The target was a FeoA domain-containing protein from Lachnospiraceae, possibly one domain of it: MESLMNAKSGEVCTIKWMVGNPAVMDWIRGYDIEEGSQIQVIQQYSGSVIIGHGGVRLALDKTTAERIKI

The starting binder was a nanobody: QVQLVESVGGLVQPGDSLRLSCAASGPTFSIYFMAWFRQVPGKEREFVSHIDRGGNTDYADSVEGRFTISRDSAKRTVYLQMNTLAPEDTAAYYCAAYTGRRRGGVTVLTIDSWGQGTLVTVSS

Here is the predicted structure of the unmutated complex.
Amino acid sequence: MESLMNAKSGEVCTIKWMVGNPAVMDWIRGYDIEEGSQIQVIQQYSGSVIIGHGGVRLALDKTTAERIKI
Amino acid sequence: QVQLVESVGGLVQPGDSLRLSCAASGPTFSIYFMAWFRQVPGKEREFVSHIDRGGNTDYADSVEGRFTISRDSAKRTVYLQMNTLAPEDTAAYYCAAYTGRRRGGVTVLTIDSWGQGTLVTVSS
């Protein structure tokens, strides 16, 4: 299992599990982004990553992205 | 609410260049990135390009190498330089602003605003 921070730009990944603040994780799940979802890594930045799913984009800080396993 | 105003497009010949601009007003500090889309009548809008706050860009395969997106942060304006125009580039071009809602290290980005569109016609 690898951290989302290690994925390359353009890569399509399946989320294996997500750990973090329950309210934030439930908020993300409201956009159909959850364990089992396919996401695309759009861009990796120093200190953040942008992913895409179903027309929605999430910008994740480093701490949050490290807690999402693919 | 962010408001977007595109420049006037035009009628050009194949091989010509044209530059579009999009000026943003209102609460522009909430914009994470600006994008260009285009639409041929009877078809869905398709992505053309985007540029984020840090100047990072992305392009649709059909325009990469020919189109360049840029921004002038002082004027809150984004540009689309369209070179080597071909008849298949004929479309209404729309500027879009992605804004974000942030919660706990996550920002959800959605399109908040569209421009009214501007027609670019490349004669055959």

The site combined a helical patch on the target, including V24, W27, I28 and Y31, with strand residues such as Y45 and R57 through L60. The nanobody's CDR3 loop lay across both, with CDR2 alongside. Numbering runs sequentially along each chain, without an antibody scheme.

All structures and binding outcomes here were computational estimates, and none was measured. Each variant was compared with its parent, the best design up to that point.

## Variant 1

D52E/R103Q/T107G changed both loops. In the binder, D52 had hydrogen-bonded to target Y45, R103 had rested against target W27, and T107 had shared a backbone hydrogen bond with target A59. Predicted binding was greatly reduced, and the complex could not be modelled reliably. Glycine may have loosened the backbone pairing, though any of the swaps could have been responsible.

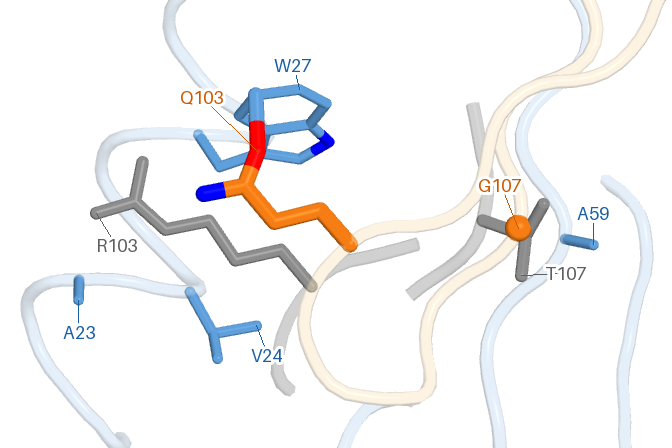
R103Q and T107G near target W27 and A59, with old side chains gray, new ones orange and target residues blue. Dashes in these pictures mark polar contacts in a single prediction; a bond that most other predictions lack is treated as absent in the text.

## Variant 2

R103S/T107I revisited the CDR3 residues touching target W27 and A59. It ranked far worse, with no dependable placement. Serine offers an aromatic ring much less surface than arginine does, which may have contributed.

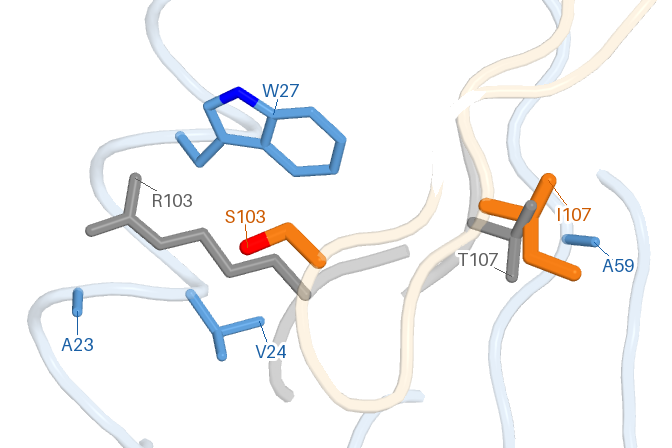
R103S and T107I with target A23, V24, W27 and A59.

## Variant 3

D52L/G105I/L109W replaced the partner of target Y45 and the residues whose backbones bonded to target D61 and R57. The trio was predicted to diminish binding sharply, leaving the arrangement uncertain. Leucine cannot make aspartate's side-chain hydrogen bond, and tryptophan may have crowded the strand.

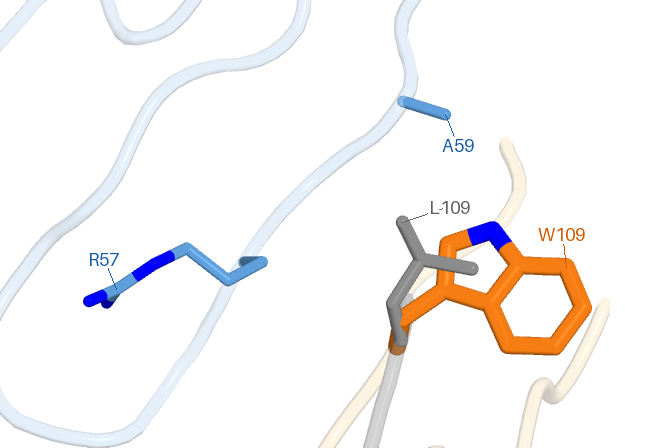
L109W beside target R57 and A59.

## Variant 4

G54D/D58M altered CDR2 residues that had no consistent contact with the target. Predicted binding was improved, and this became the parent. Binder D54 still found no lasting partner, while M58 just grazed target Q40. So little contact did not explain the gain.

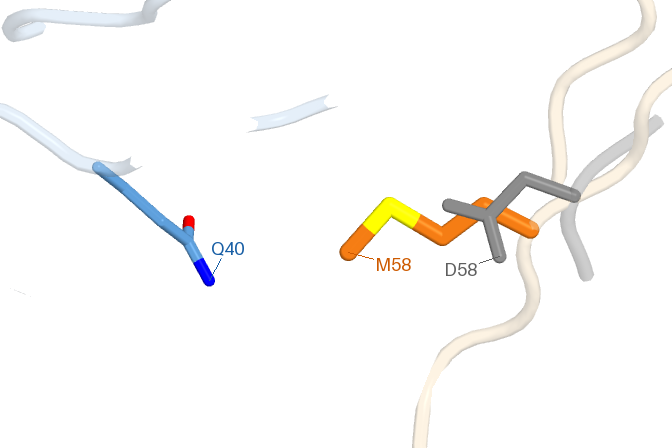
D58M near target Q40.

## Variant 5

L109I/T110R changed neighbours in CDR3. L109 had met target R57 through both side chain and backbone, and T110 had brushed target V56. The variant was far inferior by the score and had no trustworthy placement. A new arginine near target R57 could have been repelled, but its effect was not isolated.

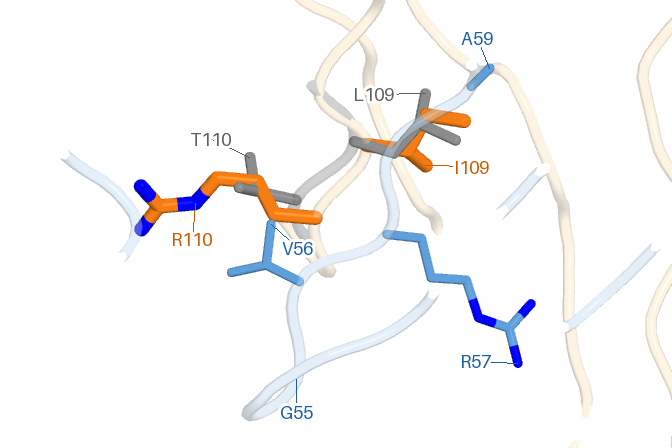
L109I and T110R along target G55, V56, R57 and A59.

## Variant 6

In R103E/V106I/L109S, the swaps reached the contacts with target W27 and R57, plus V106, which had nestled among target V24, W27, I28, L58 and L60. Predicted binding fell steeply, and the complex was unresolved. Isoleucine may have overfilled that hollow, or serine may have given up useful nonpolar contact.

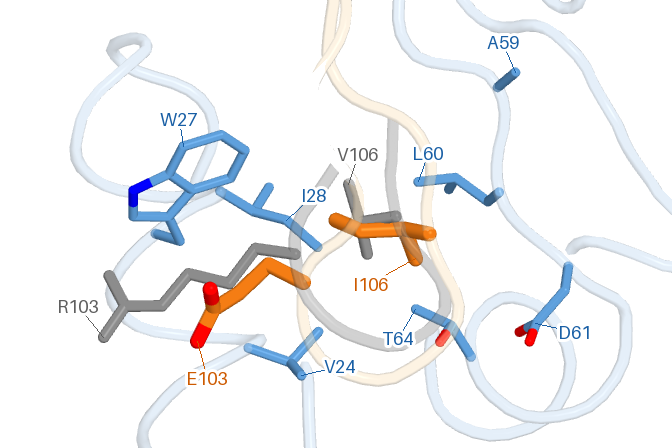
V106I and R103E amid target V24, W27, I28 and L60.

## Variant 7

Y98H/R102H/G105S stayed within CDR3. Y98 had leaned on target R57, R102 had skimmed target W27, and G105 had bonded to the backbone of target D61. This ranked far worse, without a credible binding geometry. Histidine may be a poorer partner for arginine than tyrosine is.

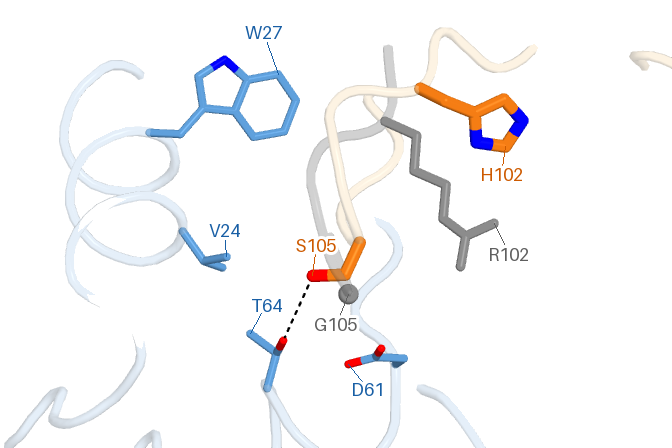
G105S and R102H near target V24, W27, D61 and T64.

## Variant 8

R103Y/L109I exchanged the side chains lying against target W27 and R57. Predicted binding was much reduced. An aromatic ring beside tryptophan can be favorable, but with no reliable model of the complex, the cause stayed open.

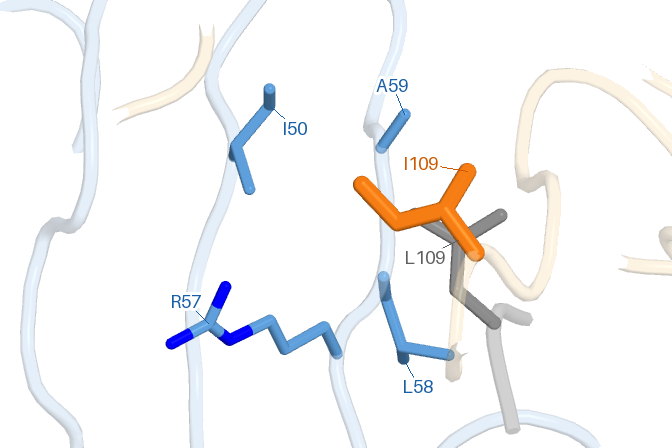
L109I beside target I50, R57, L58 and A59.

## Variant 9

R103K/V108I made conservative swaps at the W27 contact and at V108, which had sat against target W27, Y31 and L58. The pair was inferior by the score. Both new residues kept the same partners, so the contacts gave no explanation. Losing arginine's flat guanidinium group or adding bulk at 108 might have mattered.

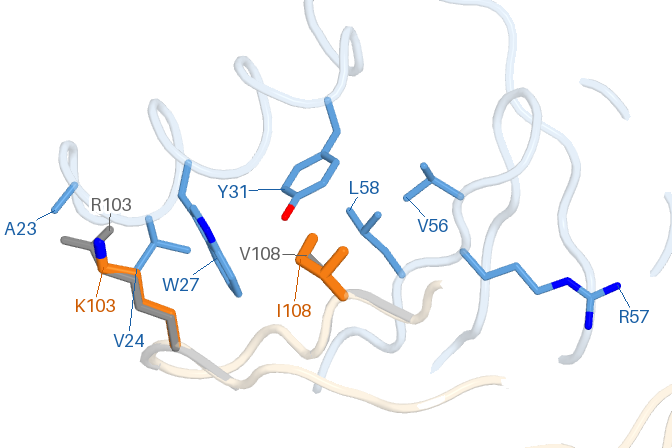
V108I and R103K with target W27, Y31 and L58.

## Variant 10

N56S/R103D/T107V altered binder N56, then hydrogen-bonded to target Y45, along with the residues meeting target W27 and A59. It ranked far worse, and its position was uncertain. The shorter serine and aspartate may have failed to reach their partners.

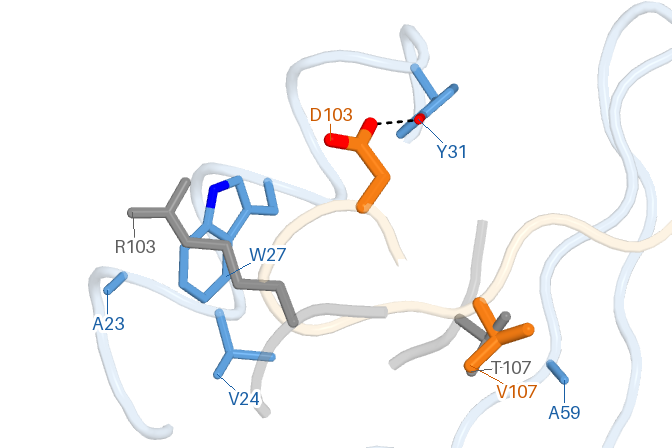
T107V and R103D near target W27, Y31 and A59.

## Variant 11

D52G/R102Y/R103S replaced the aspartate bonded to target Y45 and both arginines near target W27. These swaps were predicted to diminish binding greatly. No firm model emerged, though stripping side-chain contacts from both loops was a plausible cause.

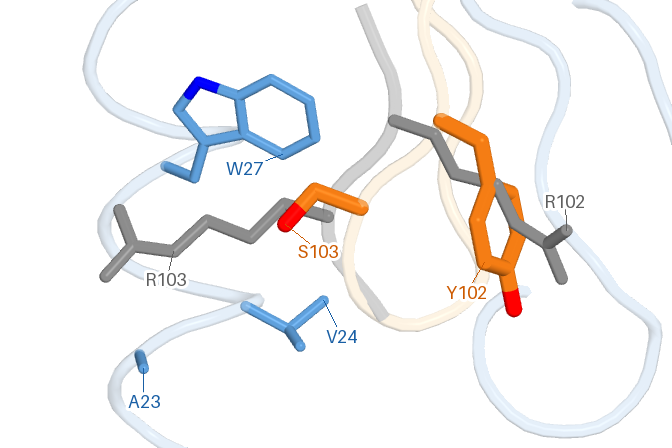
R103S and R102Y near target A23, V24 and W27.

## Variant 12

Y98N/R103K/V108S changed the binder's contacts with target R57, W27, Y31 and L58. The result was far inferior by the score, with no settled placement. Since R103K had kept its contact in variant 9, suspicion fell more on the small polar replacements at 98 and 108.

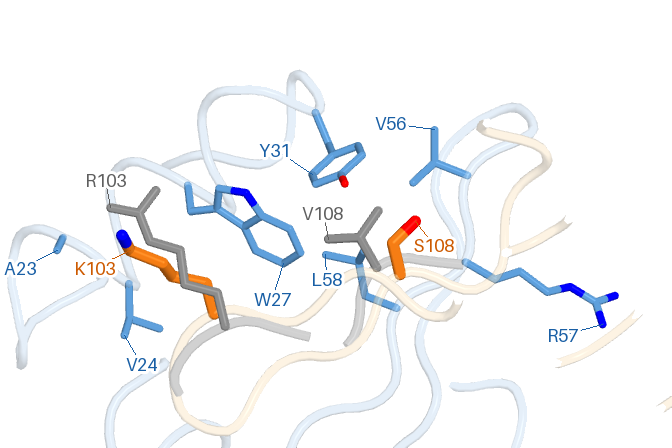
V108S and R103K with target W27, Y31, R57 and L58.

## Variant 13

G105Y/L109I/I111L changed the backbone partner of target D61, the leucine against target R57, and a residue with no regular target contact. Predicted binding was greatly improved, making this the new parent.

Y105 gave up the D61 bond and spread over target A23, V24 and W27. I109 kept its R57 contacts and added target I50, while L111 remained unengaged. Elsewhere, binder F33 met target I42, T107 settled against target A59, and R103 traded its packing with W27 for a backbone hydrogen bond. V106 lost target V24, and V108 lost W27.

Covering the helix with an aromatic ring plausibly helped, but no swap was tested alone. L109I had also been in variants 5 and 8, so its value may have depended on the accompanying swaps.

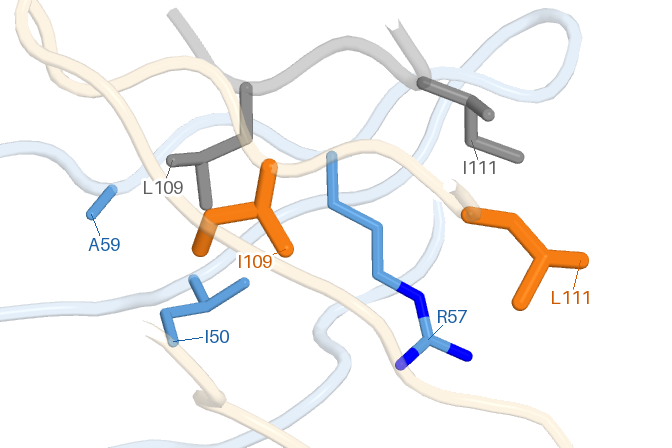
L109I and I111L with target I50, R57 and A59.

## Variant 14

Y98E/V108L replaced the tyrosine that now both touched and hydrogen-bonded to target R57, and the valine against target Y31 and L58. It ranked far worse. E98 formed a salt bridge with R57, but binder H50 lost its bond to that arginine, and M58 lost a contact with target I42. L108 kept only L58, while V106 picked up Y31. The charge pair apparently could not offset the disturbed fit.

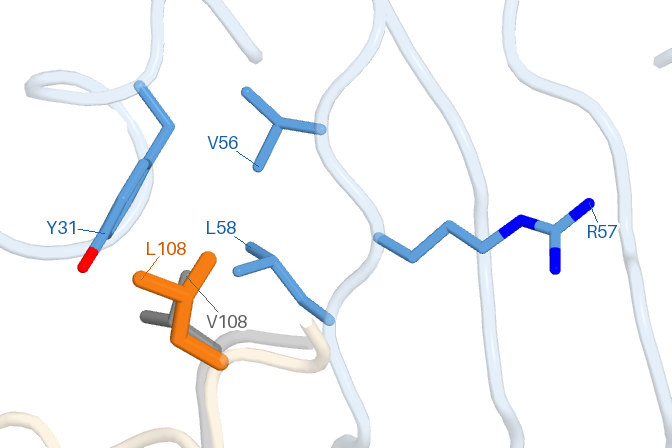
V108L beside target Y31, V56, R57 and L58.

## Variant 15

N56T/R103Q/V108E altered the residues now meeting target Q43, W27, and Y31 with L58, respectively. Predicted binding was sharply reduced. All those contacts survived, E108 added a hydrogen bond to Y31, and binder D52 and V106 gained packing. However, Y98 lost its bond to target R57, and M58 and T107 lost their packing. Placing a charge against nonpolar L58 may have been costly.

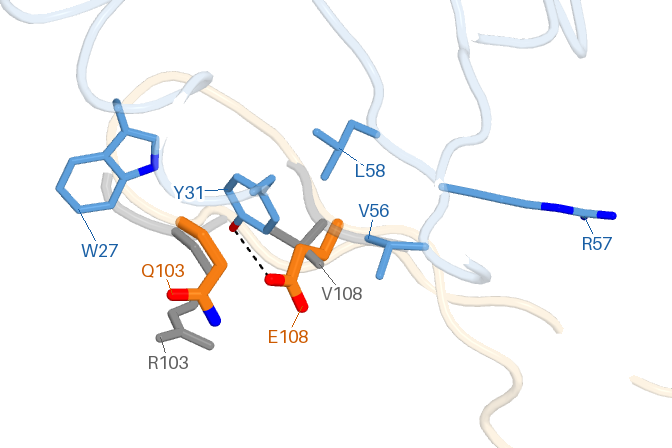
V108E and R103Q with target W27, Y31, R57 and L58.

## Variant 16

Y98H/Y105W exchanged the tyrosines engaging target R57 and the A23, V24 and W27 patch. The pair was far inferior by the score, and the complex could not be placed with confidence. Tryptophan may have been too large, but Y98H, shared with variant 7, could equally have been responsible.

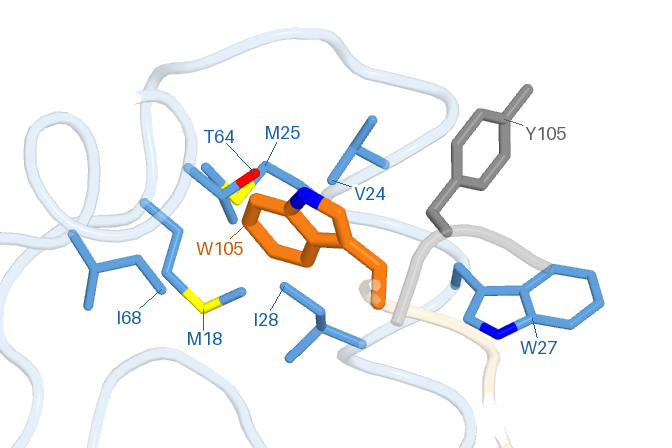
Y105W laid onto the parent's pose, near target V24, W27 and I28.

## The resulting design

Variant 13 was the best overall, carrying G54D/D58M/G105Y/L109I/I111L. It ranked far better than the start, and its interface was predicted with confidence.

Its sequence was: QVQLVESVGGLVQPGDSLRLSCAASGPTFSIYFMAWFRQVPGKEREFVSHIDRDGNTMYADSVEGRFTISRDSAKRTVYLQMNTLAPEDTAAYYCAAYTGRRRGYVTVITLDSWGQGTLVTVSS

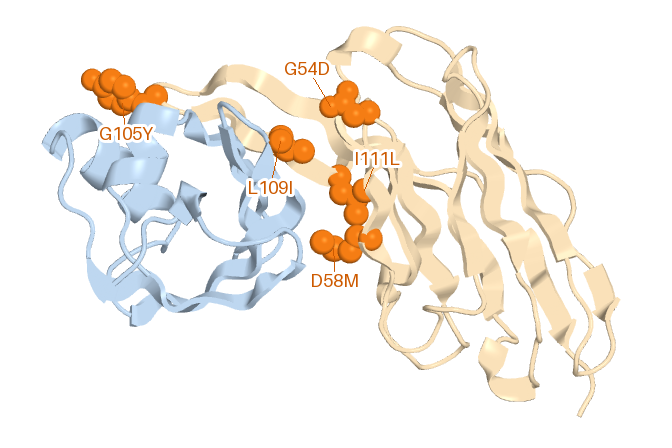
The final complex, with the target pale blue, the binder pale orange and changed side chains as orange spheres.

The predictions favored a CDR3 that paired its backbone with target A59 and R57, through T107 and I109, while covering the nearby nonpolar surface. That meant tyrosine at 105 over the helix, compact valines at 106 and 108 against target W27, I28, L60, Y31 and L58, and isoleucine at 109 beside target I50.

Around this core, they favored Y98 and H50 hydrogen-bonding to target R57, D52 bonding to target Y45, and the nonpolar F33 and M58 against target I42.

They argued against larger or polar side chains at 108 and against replacing Y98 or R103, even when a new salt bridge or hydrogen bond appeared. Because every variant combined swaps, these preferences remained inferences about individual positions.